# Reading the interface between a minibinder and a DUF4250 protein

The target, a DUF4250 domain-containing protein: MMDLSNVRNFDSVILLGIVNEKLRLECDSLDELISTYEMDIEHLVGKLDVLGYQYDPLTNQFKAYAR

The starting binder, a 94-residue minibinder: SMLNFIKSLADNLGDKELEKLMKKMYEAVMNGEDIEEYEEEILKILMKKDAEKVYAQILKIMAKMATLEGKERKFASELLLVFGMAYQIIKENQ

Modelled complex:
Amino acid sequence: MMDLSNVRNFDSVILLGIVNEKLRLECDSLDELISTYEMDIEHLVGKLDVLGYQYDPLTNQFKAYAR
Amino acid sequence: SMLNFIKSLADNLGDKELEKLMKKMYEAVMNGEDIEEYEEEILKILMKKDAEKVYAQILKIMAKMATLEGKERKFASELLLVFGMAYQIIKENQ
Repeated sequence: MMDLSNVRNFDSVILLGIVNEKLRLECDSLDELISTYEMDIEHLVGKLDVLGYQYDPLTNQFKAYAR
Repeated sequence: SMLNFIKSLADNLGDKELEKLMKKMYEAVMNGEDIEEYEEEILKILMKKDAEKVYAQILKIMAKMATLEGKERKFASELLLVFGMAYQIIKENQ
């Protein structure tokens, strides 16, 4: 399995797609995703926030927000 | 069909070996088999391609993935990871 620890440098659109699919299929929460793939939570959340996306725990997905 | 989609991606990159490898990867996913060898070979081919063309295929993969379910969606998501990694390698080497 490819190492996702370096995926943080990916283009934000690509990163969004990869992360949301891992949350859909493999991980029940953002915390599990971060722990499983040894990611930097602040960096991930920050990149997707710049793109206009925030983690929604009800759907376990990063979702577009109005502001 | 997925086979037509795979052919389209490869044709846009002008690479018949890529088409063959993606089809093998697709069959492996559908059969629950290991795909790591195919991912590595696909990555090797893609990192030699034009960055903008690879990015265009990434957008097509993401759009296609949104319409899929089950093992076909799993295939598309794994393919997205390989193309995404290739794109980053290309951009870092520019």

The target's site combines a helical stretch (Val13, Ile14, Gly17, Ile18, Glu21, Lys22, Arg24 and Leu25) with the loop residues Met2, Phe10 and Asp11. The binder meets it mainly with helices 4 and 5.

All structures and effects on binding here are computed predictions, not measurements. Each mutant is compared with the template, the best design so far, and every mutation is in the binder.

## Met62 to glutamate

With glutamate in place of Met62, interaction with the target is predicted to be disfavored. Met62, on helix 4, rests against the target's Val13. The mutant has no reliably placed complex, but a charged carboxylate is plausibly a poor neighbor for valine.

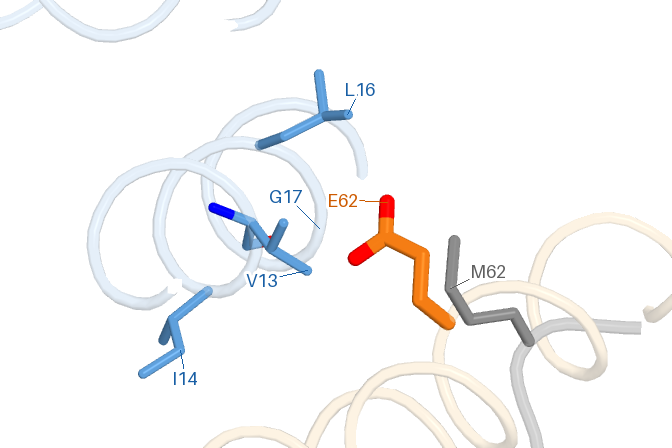
Glutamate (orange) in place of Met62 (gray), near the target's Val13, Ile14 and Gly17 (blue). In every panel, a dashed line is a polar contact in that particular model; some don't hold up in repeat predictions, and the text doesn't count them.

## Gln88 to tyrosine

Bearing tyrosine in place of Gln88, the binder is predicted to bind more strongly. On helix 5, glutamine touches the target's Phe10 and hydrogen-bonds to the backbone of Asn9 and Asp11. Tyrosine trades those bonds for packing along Asn6, Asn9 and Phe10, and the broader contact may compensate. Elsewhere, the binder's Glu36 reaches the target's Met1, while its Leu80 leaves Gly17. This mutant becomes the template.

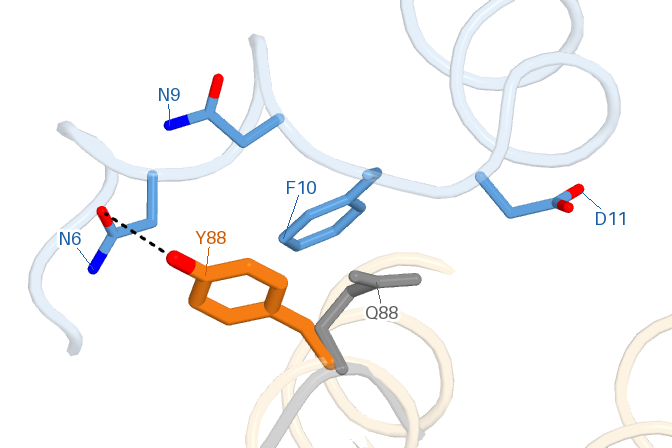
Tyrosine in place of Gln88, beside the target's Asn6, Asn9, Phe10 and Asp11.

## Tyr88 to glutamate

Compared with the template, the binder carrying glutamate in place of Tyr88 shows a predicted loss of affinity. Its pose is uncertain. Glutamate removes the ring lying along the target's loop and may bring negative charge too near the target's Asp11.

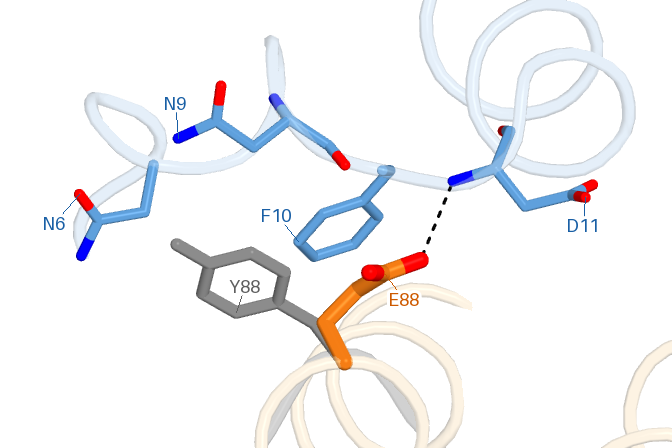
Glutamate in place of Tyr88, beside the target's Asn9, Phe10 and Asp11.

## Leu43 to tyrosine

If tyrosine goes in place of Leu43, the template is expected to remain much the better binder. This helix 3 leucine only grazes the target's Met2, and the mutant docks unconvincingly. So slight a contact does not explain the loss; perhaps the ring disturbs the binder's own packing.

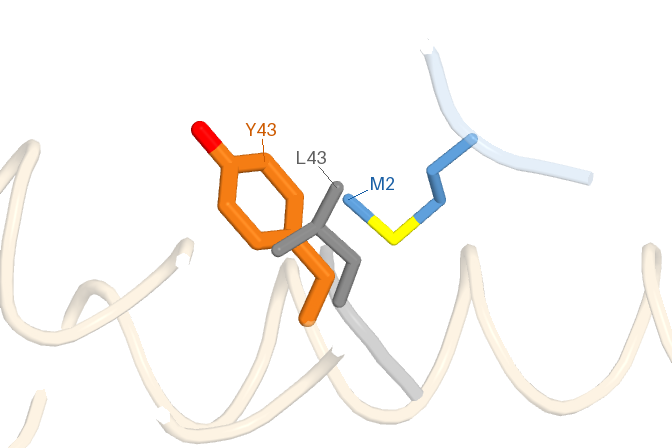
Tyrosine in place of Leu43, near the target's Met2.

## Tyr55 to glutamate

With glutamate in place of Tyr55, predicted affinity falls sharply. From helix 4, tyrosine hydrogen-bonds to the target's Asp11 and lies against both Asp11 and Ile14. No dependable pose emerges for glutamate, which would probably cover the isoleucine poorly and repel the aspartate.

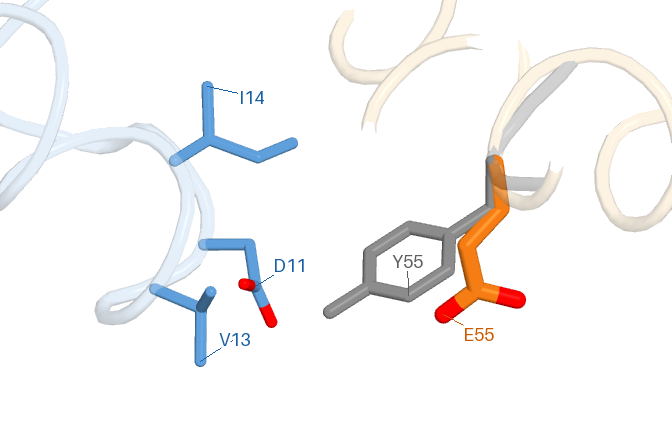
Glutamate in place of Tyr55, overlaid on the template's pose, with the target's Asp11 and Ile14.

## Arg73 to asparagine

In the modelled complex, the mutant with asparagine in place of Arg73 binds far less favorably. This helix 5 arginine forms a salt bridge with the target's Glu21 and lies against Arg24, despite their like charges. The mutant's placement is unresolved, but asparagine lacks both the reach and the charge.

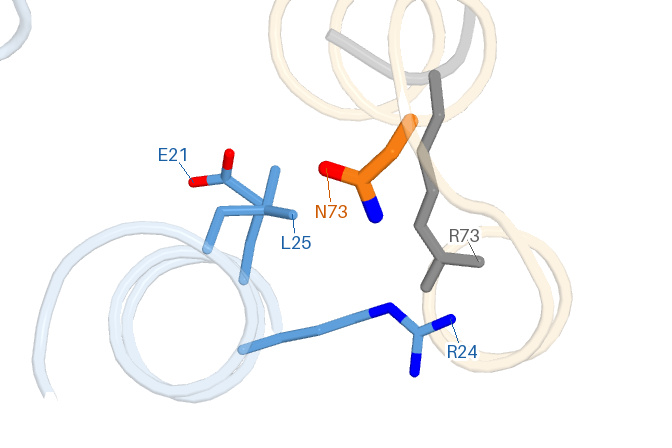
Asparagine in place of Arg73, facing the target's Glu21 and Arg24.

## Arg73 to tyrosine

With tyrosine in place of Arg73, interaction is predicted to be strongly disfavored. Again the complex is poorly defined. Bulk alone apparently cannot replace a flexible, positive side chain near the target's Glu21.

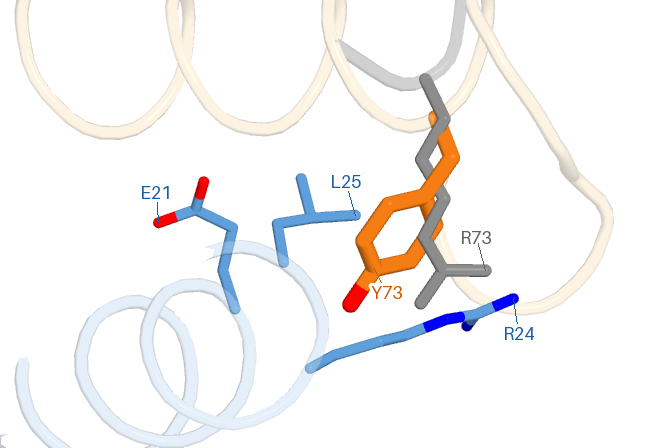
Tyrosine in place of Arg73, facing the target's Glu21 and Arg24.

## Tyr88 to phenylalanine

Bearing phenylalanine in place of Tyr88, the binder is expected to bind much less strongly. Only a hydroxyl is removed, yet no clear pose remains. Tyrosine shows no hydrogen bond to the target in this template, so the contacts leave the loss unexplained. The target's loop may prefer a polar tip.

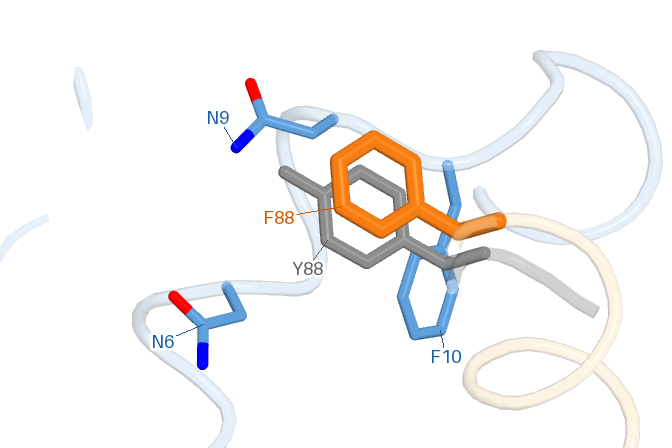
Phenylalanine in place of Tyr88, beside the target's Asn6, Asn9 and Phe10.

## Arg73 to histidine, Val82 to isoleucine, Tyr88 to lysine

Relative to the template, the mutant with histidine in place of Arg73, isoleucine in place of Val82 and lysine in place of Tyr88 loses predicted affinity. These helix 5 mutations disturb contacts with the target's Glu21, Met2 and Phe10, respectively. With simultaneous changes and an uncertain pose, none can be singled out.

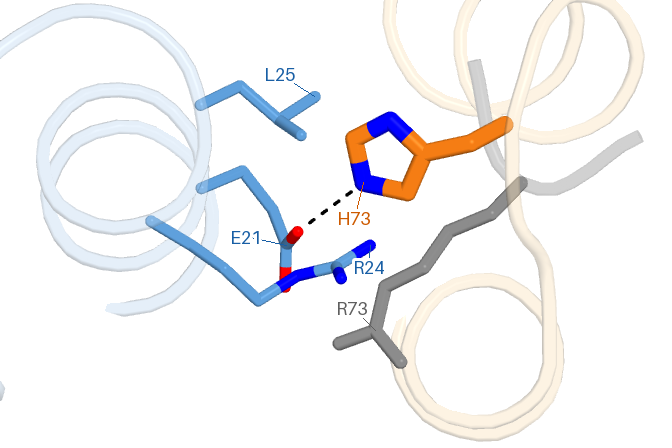
Histidine in place of Arg73, facing the target's Glu21 and Arg24.

## Met85 to valine

If valine goes in place of Met85, the template is predicted to stay far ahead. Methionine extends from helix 5 to the target's Met2 and Phe10. The mutant has no trustworthy pose; short, branched valine may fail to reach them, and it also favors helices less.

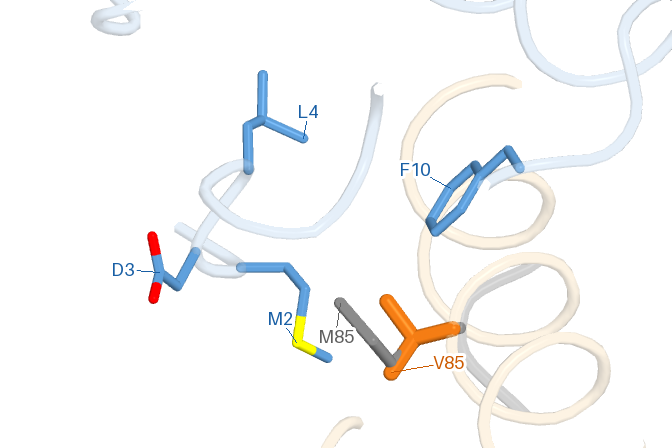
Valine in place of Met85, near the target's Met2 and Phe10.

## Tyr88 to arginine

With arginine in place of Tyr88, expected affinity drops steeply. No well-defined complex replaces tyrosine's packing on the target's loop. Since glutamate also loses here, charge of either sign seems unwelcome.

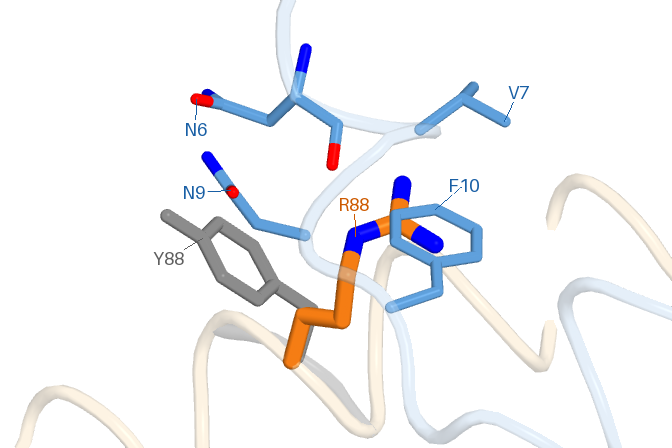
Arginine in place of Tyr88, overlaid on the template's pose, with the target's Asn6, Asn9 and Phe10.

## Glu40 to glutamine

In the modelled complex, the mutant with glutamine in place of Glu40 binds about as favorably as the template. On helix 3, glutamate hydrogen-bonds to the backbone of the target's Met1, whereas glutamine makes no lasting contact. A bond to a presumably mobile chain end may be worth little. The template keeps Glu40.

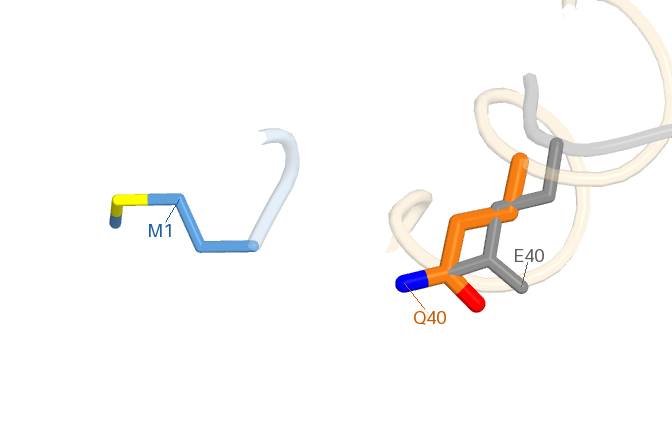
Glutamine in place of Glu40, near the target's Met1.

## Met65 to isoleucine

With isoleucine in place of Met65, interaction is predicted to be strongly favored. Both side chains reach from helix 4 to the target's Glu21, so the contact changes lie elsewhere. The binder's Ser77 now hydrogen-bonds to Glu21, and its Leu80 regains Gly17. Meanwhile, its Tyr55 leaves the target's Asp11, its Arg73 stops packing on Glu21, and its Glu78 nears the like-charged Glu26.

The more compact, less flexible isoleucine may let the helices seat better. This mutant becomes the template.

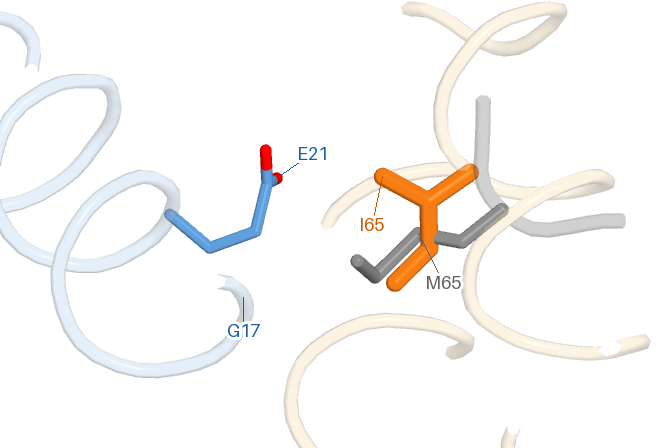
Isoleucine in place of Met65, beside the target's Gly17 and Glu21.

## Leu80 to tyrosine, Gly84 to alanine, Met85 to glutamine

Bearing tyrosine in place of Leu80, alanine in place of Gly84 and glutamine in place of Met85, the binder is predicted to bind more strongly. All lie on helix 5. Tyrosine keeps leucine's packing on the target's Gly17 and Ile18 and adds a hydrogen bond to the Ile14 backbone; glycine's lack of a side chain plausibly leaves room for the ring. Alanine sets a methyl against the target's Ile18. Glutamine retains the target's Met2 but gives up Leu4 and Phe10.

The pose shifts. The binder's Tyr55 recovers Asp11 and its Ser77 reaches Leu25, while its Arg73 loses the salt bridge and its Glu36 leaves Met1. The credit belongs to the combination, which becomes the template.

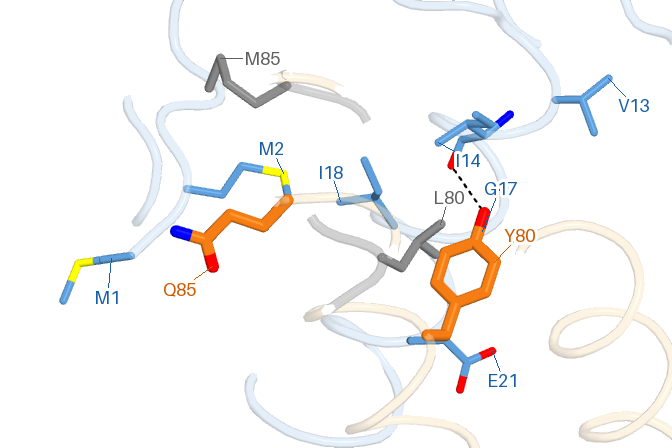
Tyrosine in place of Leu80 and glutamine in place of Met85, with the target's Met2, Ile14, Gly17 and Ile18.

## Tyr88 to glutamine

Compared with this template, the binder carrying glutamine in place of Tyr88 shows a predicted gain in affinity. Tyrosine by now touches the target's Phe10 and Ile14 and hydrogen-bonds to the Asp11 backbone. Glutamine keeps only Phe10, so the contacts do not explain the gain. The shifted pose may suit a smaller side chain: a position's preference can depend on its surroundings. The restored Gln88 is carried forward.

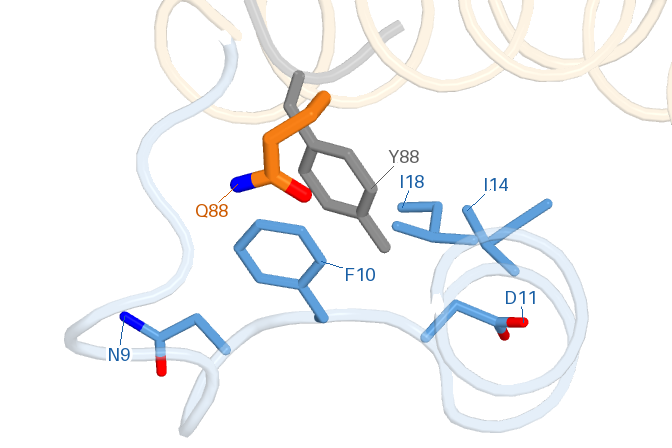
Glutamine in place of Tyr88, beside the target's Phe10, Asp11 and Ile14.

## Asn4 to aspartate, Met47 to lysine, Tyr80 to leucine

If aspartate goes in place of Asn4, lysine in place of Met47 and leucine in place of Tyr80, the template is expected to remain much the stronger binder. Positions 4 and 47, on helices 1 and 3, make no persistent target contact before or after. Leucine keeps the target's Ile18 but loses Gly17, Glu21 and the Ile14 backbone bond.

The binder also lets go of the target's Leu25, although the Arg73 salt bridge returns. Losing tyrosine is a plausible cause, but the other mutations could affect the fold.

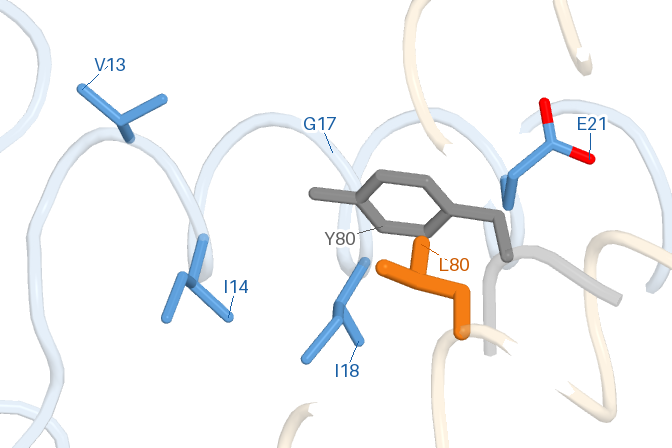
Leucine in place of Tyr80, facing the target's Ile14, Gly17, Ile18 and Glu21.

## Lys74 to alanine

With alanine in place of Lys74, predicted affinity decreases. Both residues merely brush the target's Leu25 from helix 5, so direct contacts offer no explanation. Lysine's positive charge might help at longer range against this acidic target.

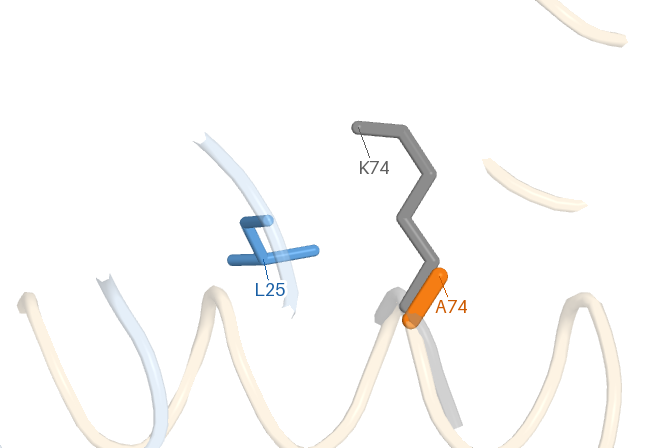
Alanine in place of Lys74, near the target's Leu25.

## Ile65 to arginine

In the modelled complex, the mutant with arginine in place of Ile65 binds far less favorably. Arginine still lies against the target's Glu21, adding a salt bridge to it and a hydrogen bond to the Gly17 backbone. However, helix 5 loses packing on the target's Lys22 and Leu25. The new polar bonds apparently cannot repay the cost of fitting a long, charged side chain here.

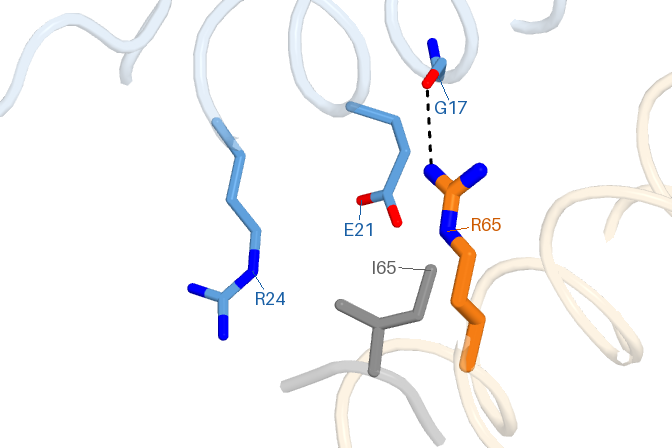
Arginine in place of Ile65, beside the target's Gly17, Glu21 and Arg24.

## Leu59 to histidine, Ala84 to glycine, Tyr87 to valine

With histidine in place of Leu59, glycine in place of Ala84 and valine in place of Tyr87, interaction is predicted to be strongly disfavored. Leu59, on helix 4, skims the target's Val13, while Ala84 and Tyr87, on helix 5, cover Ile18 and Ile14. The mutant cannot be placed reliably. Reduced nonpolar coverage is a reasonable explanation, though the individual effects are unknown.

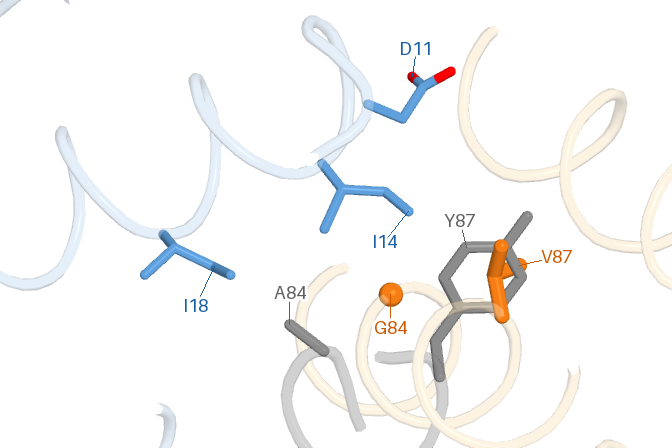
Glycine in place of Ala84 and valine in place of Tyr87, with the target's Ile14 and Ile18.

## The best design and what the target wants

The best design overall: SMLNFIKSLADNLGDKELEKLMKKMYEAVMNGEDIEEYEEEILKILMKKDAEKVYAQILKIMAKIATLEGKERKFASELYLVFAQAYQIIKENQ

It differs from the start by Ile65, Tyr80, Ala84 and Gln85. Its interface is confidently modelled, and it is predicted to bind far better than the starting binder.

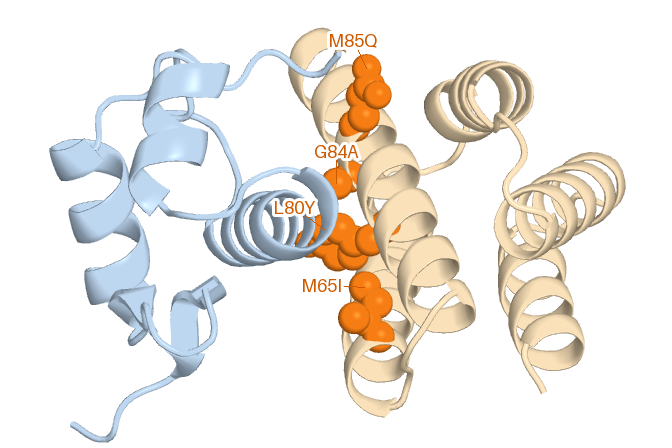
The final complex, with the target pale blue, the binder pale orange and side chains that differ from the start as orange spheres.

The predictions favor close nonpolar coverage of the target's helix. The binder's Tyr55, Ile58 and Tyr87 surround the target's Ile14, with Tyr55 also hydrogen-bonding to Asp11, and Met62 covers Val13. At the target's Glu21, the favored arrangement is compact isoleucine at binder position 65 and a hydrogen bond from Ser77. The binder's Leu81 covers Ile18, and its Ser77 and Glu78 reach Leu25.

Tyr80, Ala84 and Gln85 are favored as a set: a hydroxyl-bearing ring over the target's Gly17, a methyl against Ile18, and a side chain long enough to reach Met2. Binder position 88 prefers a neutral side chain with a polar end near the target's Phe10, glutamine in the final setting. Arg73 and Lys74 appear worth keeping, although the final design has no Arg73 salt bridge.

The predictions argue against glutamate at binder positions 55 and 62, arginine at 65, valine at 85, tyrosine at 43, and charge or phenylalanine at 88. They also give little reason to add a salt bridge at the expense of packing along the target's helix.